Designing a minibinder against a mycobacterial Knr4/Smi1-like protein

The starting design is a 94-residue helical minibinder that rests its first and fourth helices on a Knr4/Smi1-like domain-containing protein from Mycobacteriaceae. All structures and binding effects described here come from computation, and none has been measured.

Target sequence: MDAVGSEAAARLAGLGTVAIGRGLTDDEFVRIEHEFGFEFADDHRAFLAAGLPVGGTWPNWRDDARRTLATRLRLPVDGILFAVEWRQFWHDAWGPRPARMKDALRSASYQLARVPQMVPVYSHHYLPAGRGACGHPVLSIYQADIEPAGADLLDYVDRQFAPGPTPRRSAAPTVEFWSDLSVPTGRPRA

Starting binder sequence: QEESEDDRNAERLREAFEDLYRYMKELIDDNPDVSPEFRELFEELEELLENGEGGSDKALELIEKMVEYIADDDDYSDSDKTKVDFLYLQVIFR

Here is the predicted structure of the unmutated complex.
């Protein structure tokens, strides 16, 4: 059981502002992971095993329709592709942008097929997938506009749901690809 | 400082509504058989957007009905429905 995930779950429950159902069972994790082709990070898994938040924009891994969850899992990549098409986004590491939109989208899709799977925590906030992973930042991902939303899952729960300001923390470790696109949250240069 | 974050979220929400509106308008303009009921919902949403109410509860209600209409209508391709779903999630996950 991962301490960051368990502490984040206890913290959320202690606030009393979110409806929390029974945690996901081991059998439910096996079904979800097999159906969608990913493994939860250890801290994310421990969080969901301790309790399943429901309502609002919480993903309901037990009761949401398959299509809904699949769309949410694709949303980070689909948002980047939207930005390539509609926001003139192009990642520096992808080499020169092809001149034709069809070729740009094909090239971007090829690159994006190789990035870490991001798994929704709440709303447009994500953790990377991967058995054995723990302590990665929660990232706000909206198209190509990517920012840290918490240095880890516990910090994220405090920032997102607890009253009052939370001191900024440096995020480490980083998330391949996604962190390369991020900028610091809420801090204008001044 | 989180007023900068609140401003950014409000801008994202407004932009998401405008993107969905623009895409749905293209779908309507390309489909002569759109029901009068759907046209009325669309016109009502246009008025709310002109008044700066793109994030209102009323606008969200209208959008949900319109998304359901598109999802249930065989005249729209799977590609159209997927694009509408993507844009809709951009609206509700704000």
């Amino acid at each position: 059981m991962d301490a960051v995930g368990s502490e984040a779950a206890a913290r959320l429950a202690g606030l009393g502002t979110v409806a929390i159902g029974r945690g996901l069972t081991d059998d439910e994790f096996v079904r979800i992971e097999h159906e969608f082709g990913f493994e939860f990070a250890d801290d994310h898994r421990a969080f969901l095993a301790a309790g399943l938040p429901v309502g609002g924009t919480w993903p309901n891994w037990r009761d949401d329709a398959r299509r809904t969850l699949a769309t949410r899992l694709r949303l980070p990549v689909d948002g980047i592709l939207f930005a390539v098409e509609w926001r003139q986004f192009w990642h520096d590491a992808w080499g020169p942008r092809p001149a034709r939109m069809k070729d740009a989208l094909r090239s971007a899709s090829y690159q994006l097929a190789r990035v870490p799977q991001m798994v929704p925590v709440y709303s447009h906030h994500y953790l990377p997938a991967g058995r054995g992973a723990c302590g990665h930042p929660v990232l706000s991902i909206y198209q190509a506009d990517i920012e840290p939303a918490g240095a880890d899952l516990l910090d994220y729960v405090d920032r997102q749901f607890a009253p009052g300001p939370t001191p900024r923390r440096s995020a480490a470790p980083t998330v391949e690809f996604w962190s390369d696109l991020s900028v610091p949250t809420g801090r204008p240069r001044a | 400082q989180e007023e900068s974050e609140d401003d950014r979220n409000a801008e994202r929400l407004r932009e998401a509504f405008e993107d969905l509106y623009r895409y749905m308008k293209e779908l309507i303009d390309d489909n002569p058989d759109v029901s009068p009921e759907f046209r009325e919902l669309f016109e009502e949403l246009e008025e709310l957007l002109e008044n700066g109410e793109g994030g209102s509860d009323k606008a969200l209600e209208l959008i949900e009905k319109m998304v359901e209409y598109i999802a249930d209508d065989d005249d729209y391709s799977d590609s159209d429905k997927t694009k509408v779903d993507f844009l809709y999630l951009q609206v509700i996950f704000r």

Binder helix 1 makes mostly charged contacts: Arg8 pairs with target Glu147, Arg12 with Asp145 and Glu147, and Glu15 and Asp19 with Arg87. Binder helix 4 lies along a helical part of the target, with Phe86 against target Leu75, Asp78, Gly79 and Phe82, Leu89 against Thr71 and Leu75, and Phe93 against Thr57, Arg72, Leu75 and Ser123. Each candidate is built from and compared with the template, the best design so far.

1. Q: What does the substitution R12H, in helix 1, do? A: Predicted affinity increases, and the candidate becomes the template. Arg12 packed on target Tyr142 and formed salt bridges with Asp145 and Glu147. His12 gives up those bridges but keeps Tyr142, and both packs against and hydrogen-bonds to Asp145. Binder Gln90 also gains a hydrogen bond to target Gln143. A compact polar ring may fit here better than a long, charged chain.

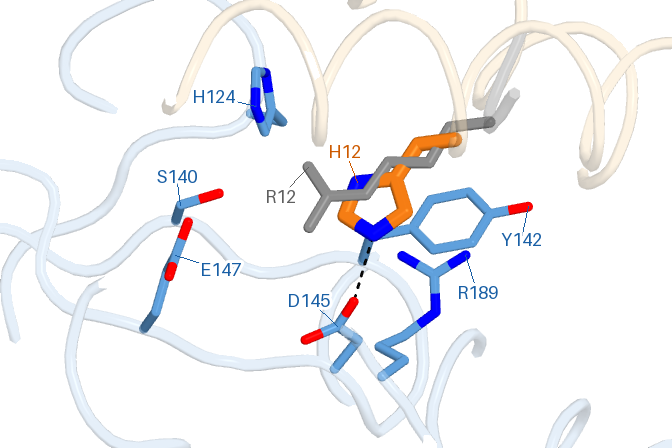
R12H near target Tyr142, Asp145 and Glu147, with the old side chain gray, the new one orange and target residues blue. In every panel, a dashed line is a polar contact in that particular model; the text goes by what most predictions agree on, which may be fewer bonds.

2. Q: How does F93L, at the end of helix 4, fare? A: It is a better predicted binder and is carried forward. In the template, Phe93 lay against target Thr57 and Arg72. Leu93 keeps both, adds packing on Ser123, and makes backbone hydrogen bonds to Ser123 and His124. Binder Lys83 also comes to rest on target Phe82. The smaller hydrophobic side chain probably lets the helix end settle against the target loop.

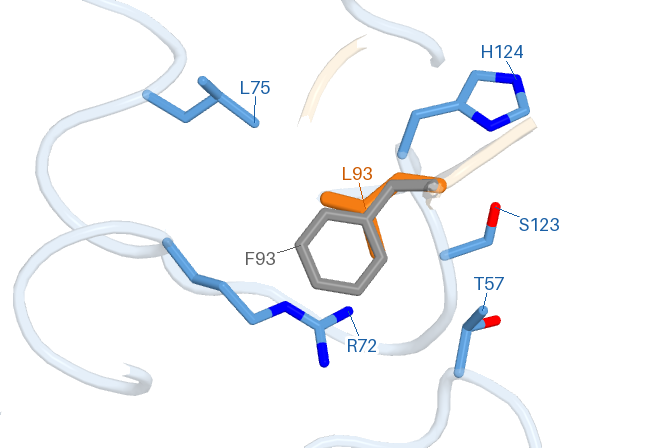
F93L among target Thr57, Arg72, Leu75, Ser123 and His124.

3. Q: What follows from E3D near the N-terminus, with F86Y and L93A in helix 4? A: Predicted affinity decreases sharply, so the template stands. Ala93 retains the backbone bond to target Ser123 but loses the one to His124 and all of leucine's packing. Tyr86 touches the same residues as Phe86, Asp3 loses a marginal contact, and binder Gln90 no longer bonds to target Gln143. The lost packing at 93 is a plausible cause, though no substitution is isolated.

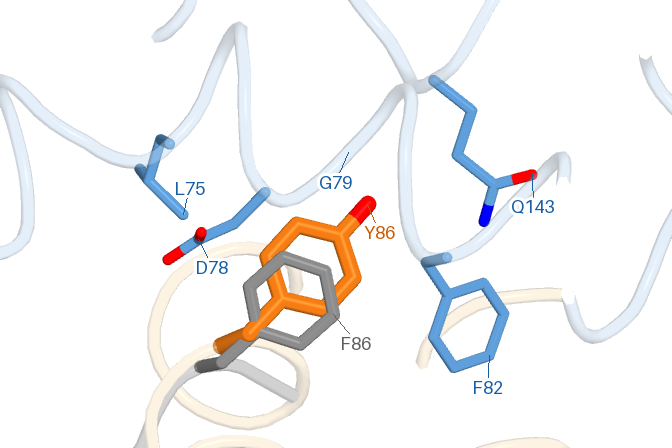
F86Y beside target Leu75, Asp78, Gly79 and Phe82.

4. Q: What is the effect of E68D, in helix 3? A: Predicted affinity is about the same, and the template is retained. Neither side chain makes steady contact with the target, and the substitution preserves the charge.

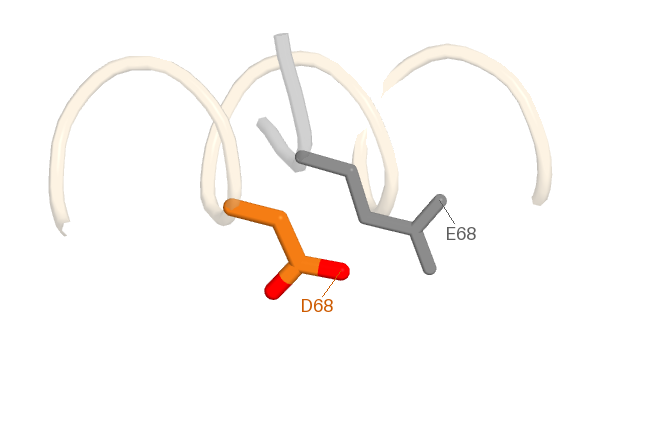
E68D, with no target residue near enough to draw.

5. Q: What happens with Y23E in helix 1 and L89E in helix 4? A: The candidate is a better predicted binder, and both substitutions enter the template. Position 23 has no stable target contact either way. Leu89 packed on target Thr71, Arg72 and Leu75; Glu89 keeps Thr71 and Leu75, presumably through its methylene groups. Binder Lys83 leaves target Phe82. These contacts do not explain the gain, and neither substitution can take sole credit.

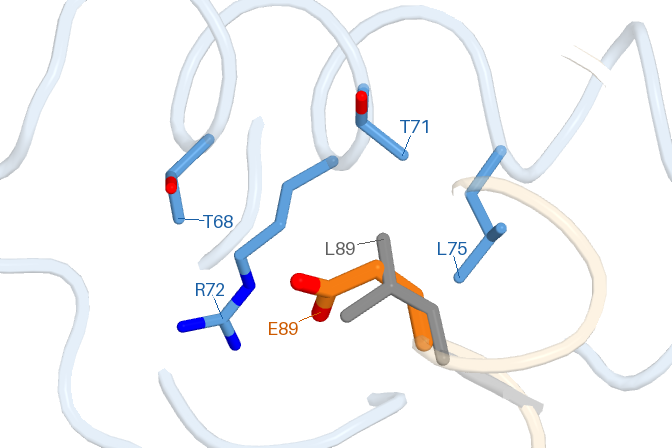
L89E next to target Thr68, Thr71, Arg72 and Leu75.

6. Q: How does H12N perform alongside E50D, in helix 2? A: Predicted affinity decreases, and neither is kept. Asn12 still touches target Tyr142 and hydrogen-bonds to Asp145, but lacks histidine's packing on Asp145 and its backbone bond to Tyr142. Binder Ala16 gains contact with Tyr142, while position 50 stays off the interface. The smaller amide may fill the site less well than the ring.

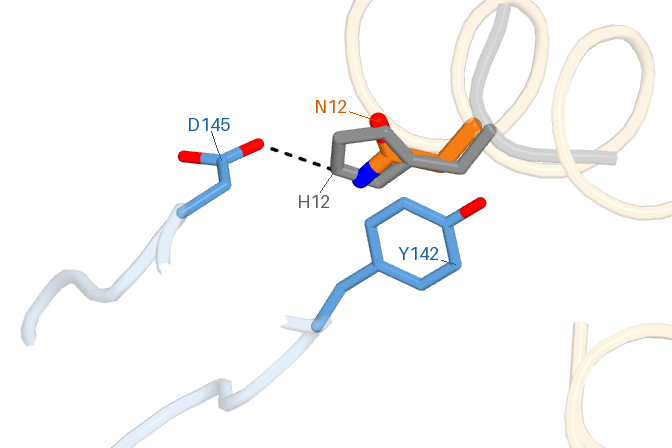
H12N beside target Tyr142 and Asp145.

7. Q: What comes of combining E2D, N9Q and L87V? A: This is a poorer predicted binder, leaving the template in place. Shortening binder Glu2 removes its contact with target Gly186, and Gln9 loses asparagine's glancing contact with His124. In helix 4, Val87 no longer reaches target Phe82 as leucine did. Binder Arg22 also approaches the like-charged target Arg87. Any of these changes could contribute.

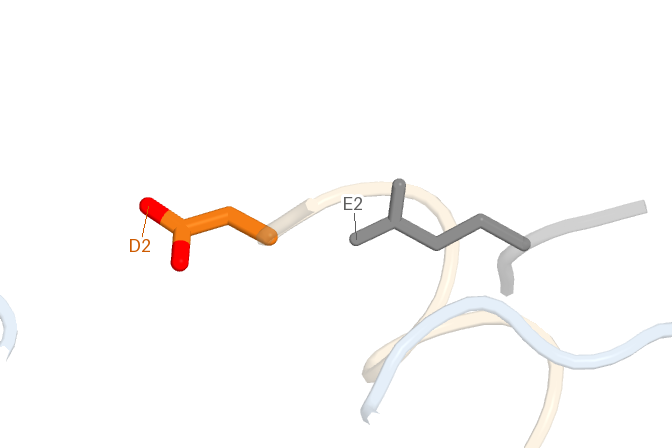
E2D, with the old binder overlaid on the new pose and no target residue close enough to show.

8. Q: What about H12N with T82R, in helix 4? A: Predicted affinity decreases, and the candidate is set aside. Binder Thr82 only grazed target Arg67 and Arg74; Arg82 instead grazes Glu85, and the binder shifts. Asn12 leaves target Tyr142 and Asp145 for His124. Binder Arg8 trades its salt bridge to Glu147 for hydrogen bonds to the backbone of target Arg159 and Gln160, and binder Asp19 leaves Phe82. The new contacts apparently fail to replace the old.

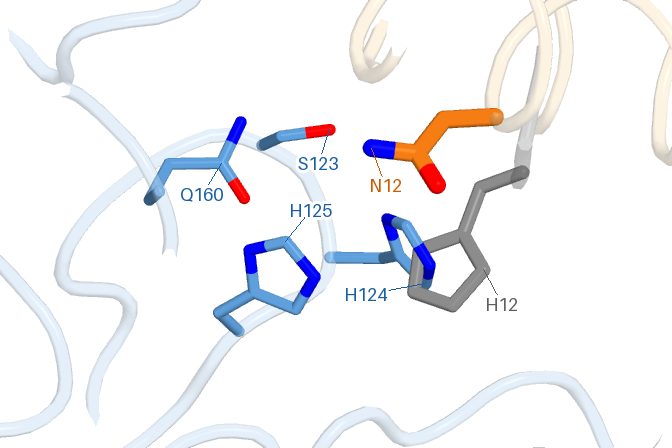
H12N near target Ser123, His124, His125 and Gln160, with the old binder overlaid on the new pose.

9. Q: How do R8I and R22Y, both in helix 1, affect the design? A: Predicted affinity is essentially unchanged, so the template stays. Ile8 cannot form arginine's salt bridge and only brushes target Glu147, while binder Glu2 loses Gly186. Position 22 makes no steady contact in either form. The bridge therefore seems dispensable, unless Tyr22 compensates in some unseen way.

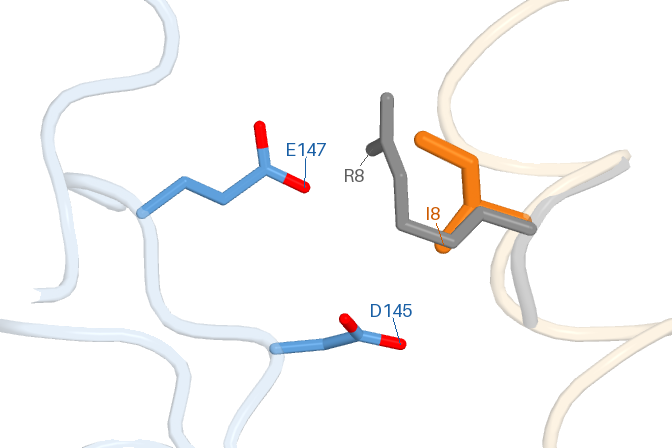
R8I near target Asp145 and Glu147.

10. Q: What does T82R do alone? A: It is a much poorer predicted binder and is dropped. Again the arginine just reaches target Glu85 and the pose shifts. Binder His12 gains contact with target His124 but loses its backbone bond to Tyr142 and its packing on Asp145, while binder Glu15 nears the like-charged Asp145. A long, positive side chain may be unwelcome beside target Arg67 and Arg74, disturbing even the contacts of helix 1.

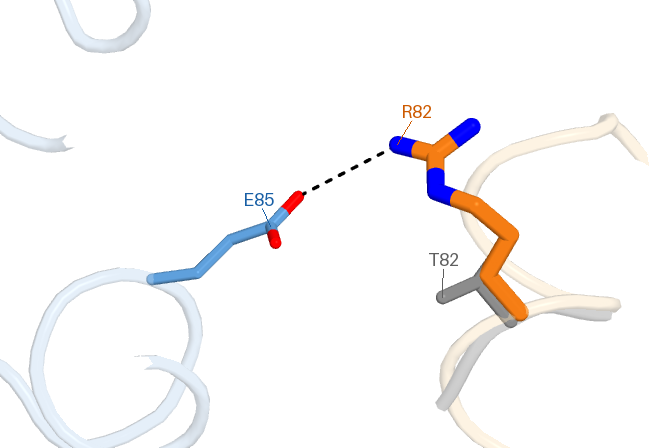
T82R and target Glu85, with the old binder overlaid on the new pose.

11. Q: What does H12N do alone? A: Predicted affinity decreases, so His12 remains. This time Asn12 keeps the hydrogen bonds to target Tyr142 and Asp145 and the packing on Tyr142, but again does not pack on Asp145. Binder Glu5 also approaches the like-charged target Glu147. The missing packing, shared with candidate 6, suggests that histidine contributes shape as well as hydrogen bonding.

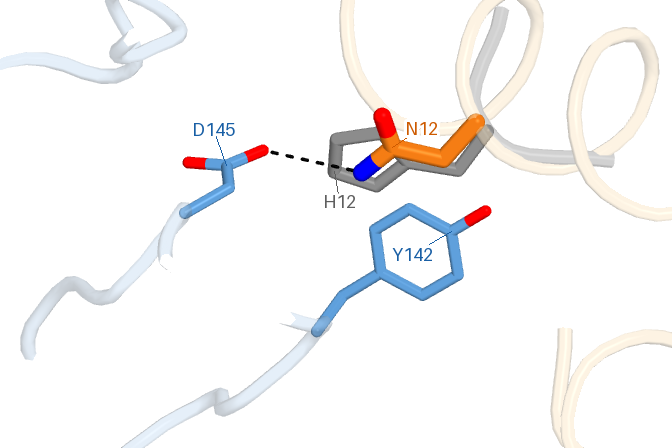
H12N with target Tyr142 and Asp145.

12. Q: What results from I70V in helix 3, D74P in the following loop and R94Q at the C-terminus? A: Predicted affinity increases, and all three join the template. Positions 70 and 74 have no steady target contact before or after. Arg94 touched target Tyr142 and His124 and hydrogen-bonded to the latter; Gln94 keeps only Tyr142. The contacts offer no explanation for the gain. Proline might stiffen the loop, but its effect is not separated from the others.

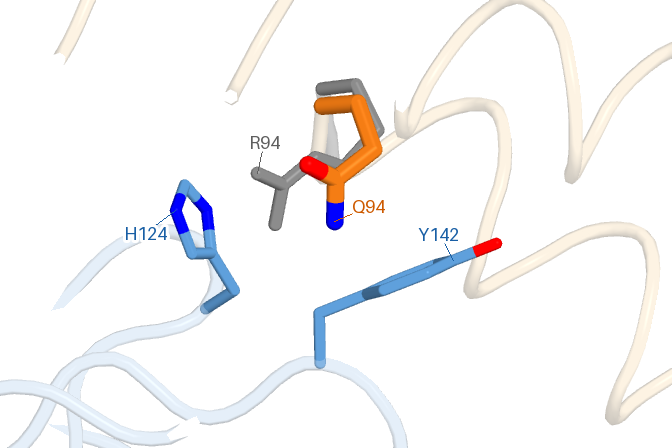
R94Q beside target His124 and Tyr142.

13. Q: How do E11A, H12N and T82R fare together? A: The result is a far poorer predicted binder, and the template holds. Position 11 stays out of contact. Binder Arg82 now forms a salt bridge with target Glu85, but the pose shifts and Asn12 moves from target Tyr142 and Asp145 to His124. Binder Asp85 loses its bridge to target Arg67, Glu89 leaves Leu75, and Asp19 leaves Phe82. As with the earlier Arg82 candidates, displacement seems to cost more than the new contacts return.

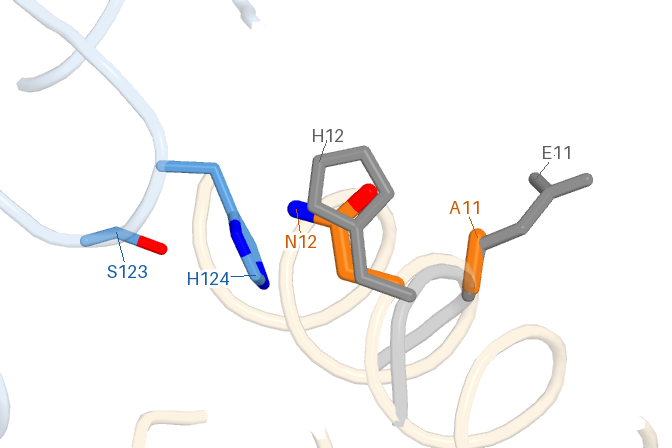
H12N and E11A, with target Ser123 and His124 drawn and the old binder overlaid on the new pose.

14. Q: What happens when E68D accompanies K83L, in helix 4? A: Predicted affinity decreases greatly, and neither is adopted. Position 68 remains off the interface. Binder Lys83 had no steady contact, whereas Leu83 packs on target Phe82 and Trp86. The binder shifts, His12 loses its packing and hydrogen bond with target Asp145, and Asp19 leaves Phe82. Since E68D was neutral on an earlier template, Leu83 is the likelier cause, perhaps by favoring a competing hydrophobic contact.

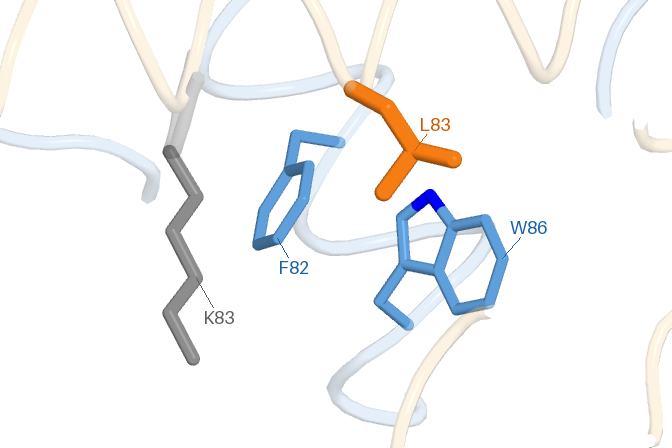
K83L by target Phe82 and Trp86, with the old binder overlaid on the new pose.

15. Q: What is the effect of R8K with K83L? A: The candidate is a much poorer predicted binder and is not kept. In the template, Arg8 pairs with target Glu147 and Lys83 has no steady partner. The new complex is too uncertain for contacts to be assigned. Leu83 is again suspect, as position 8 tolerated isoleucine in candidate 9, but neither substitution is tested alone.

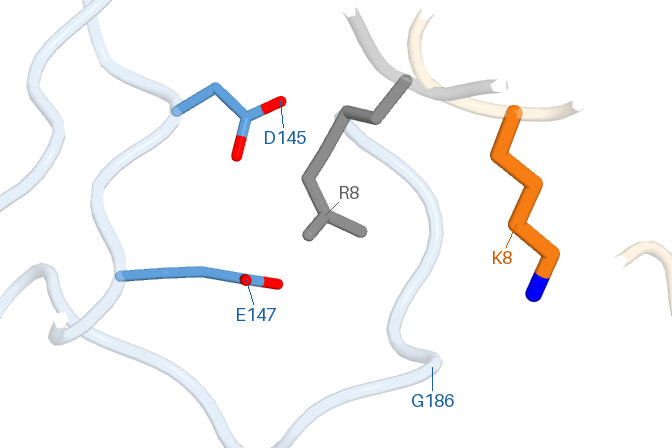
R8K near target Asp145, Glu147 and Gly186, with the variant overlaid on the earlier design's pose.

The best design is candidate 12, carrying R12H, Y23E, I70V, D74P, L89E, F93L and R94Q. It is a far better predicted binder than the starting design, and its interface is modelled with confidence.

Final binder sequence: QEESEDDRNAEHLREAFEDLYREMKELIDDNPDVSPEFRELFEELEELLENGEGGSDKALELIEKMVEYVADDPDYSDSDKTKVDFLYEQVILQ

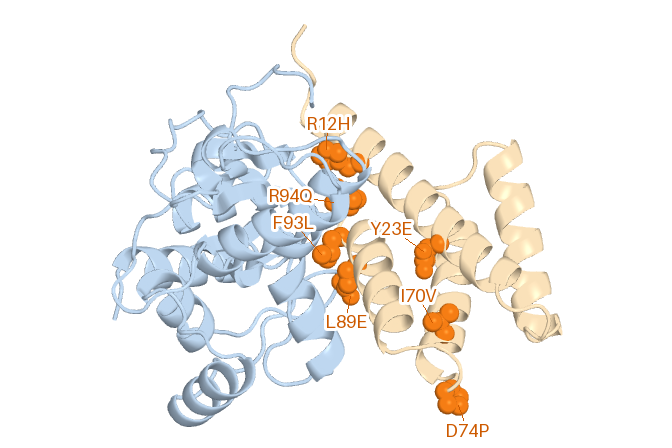
The whole final complex, with the target pale blue, the binder pale orange and side chains that differ from the start as orange spheres.

For this target, the predictions favor histidine at binder position 12, against target Tyr142 and Asp145, over arginine or asparagine. At 93 they favor a medium-sized hydrophobic residue, leucine, which packs on target Thr57, Arg72 and Ser123 while its backbone bonds to the loop. The best design also has hydrophobic Phe86 and Leu87 on target Phe82, Glu89 along Thr71 and Leu75, Gln90 bonded to Gln143, and Gln94 on Tyr142. Acidic binder residues meet the target's arginines, Glu15 and Asp19 at Arg87 and Asp85 at Arg67, although these pairs are never varied. The salt bridge from binder Arg8 appears less important.

The predictions argue against arginine at binder position 82 and, less directly, leucine at 83, where added contacts come with a displaced or uncertain pose. Shortening Leu87 or Leu93 also looks unfavorable, though each is tested only alongside other substitutions.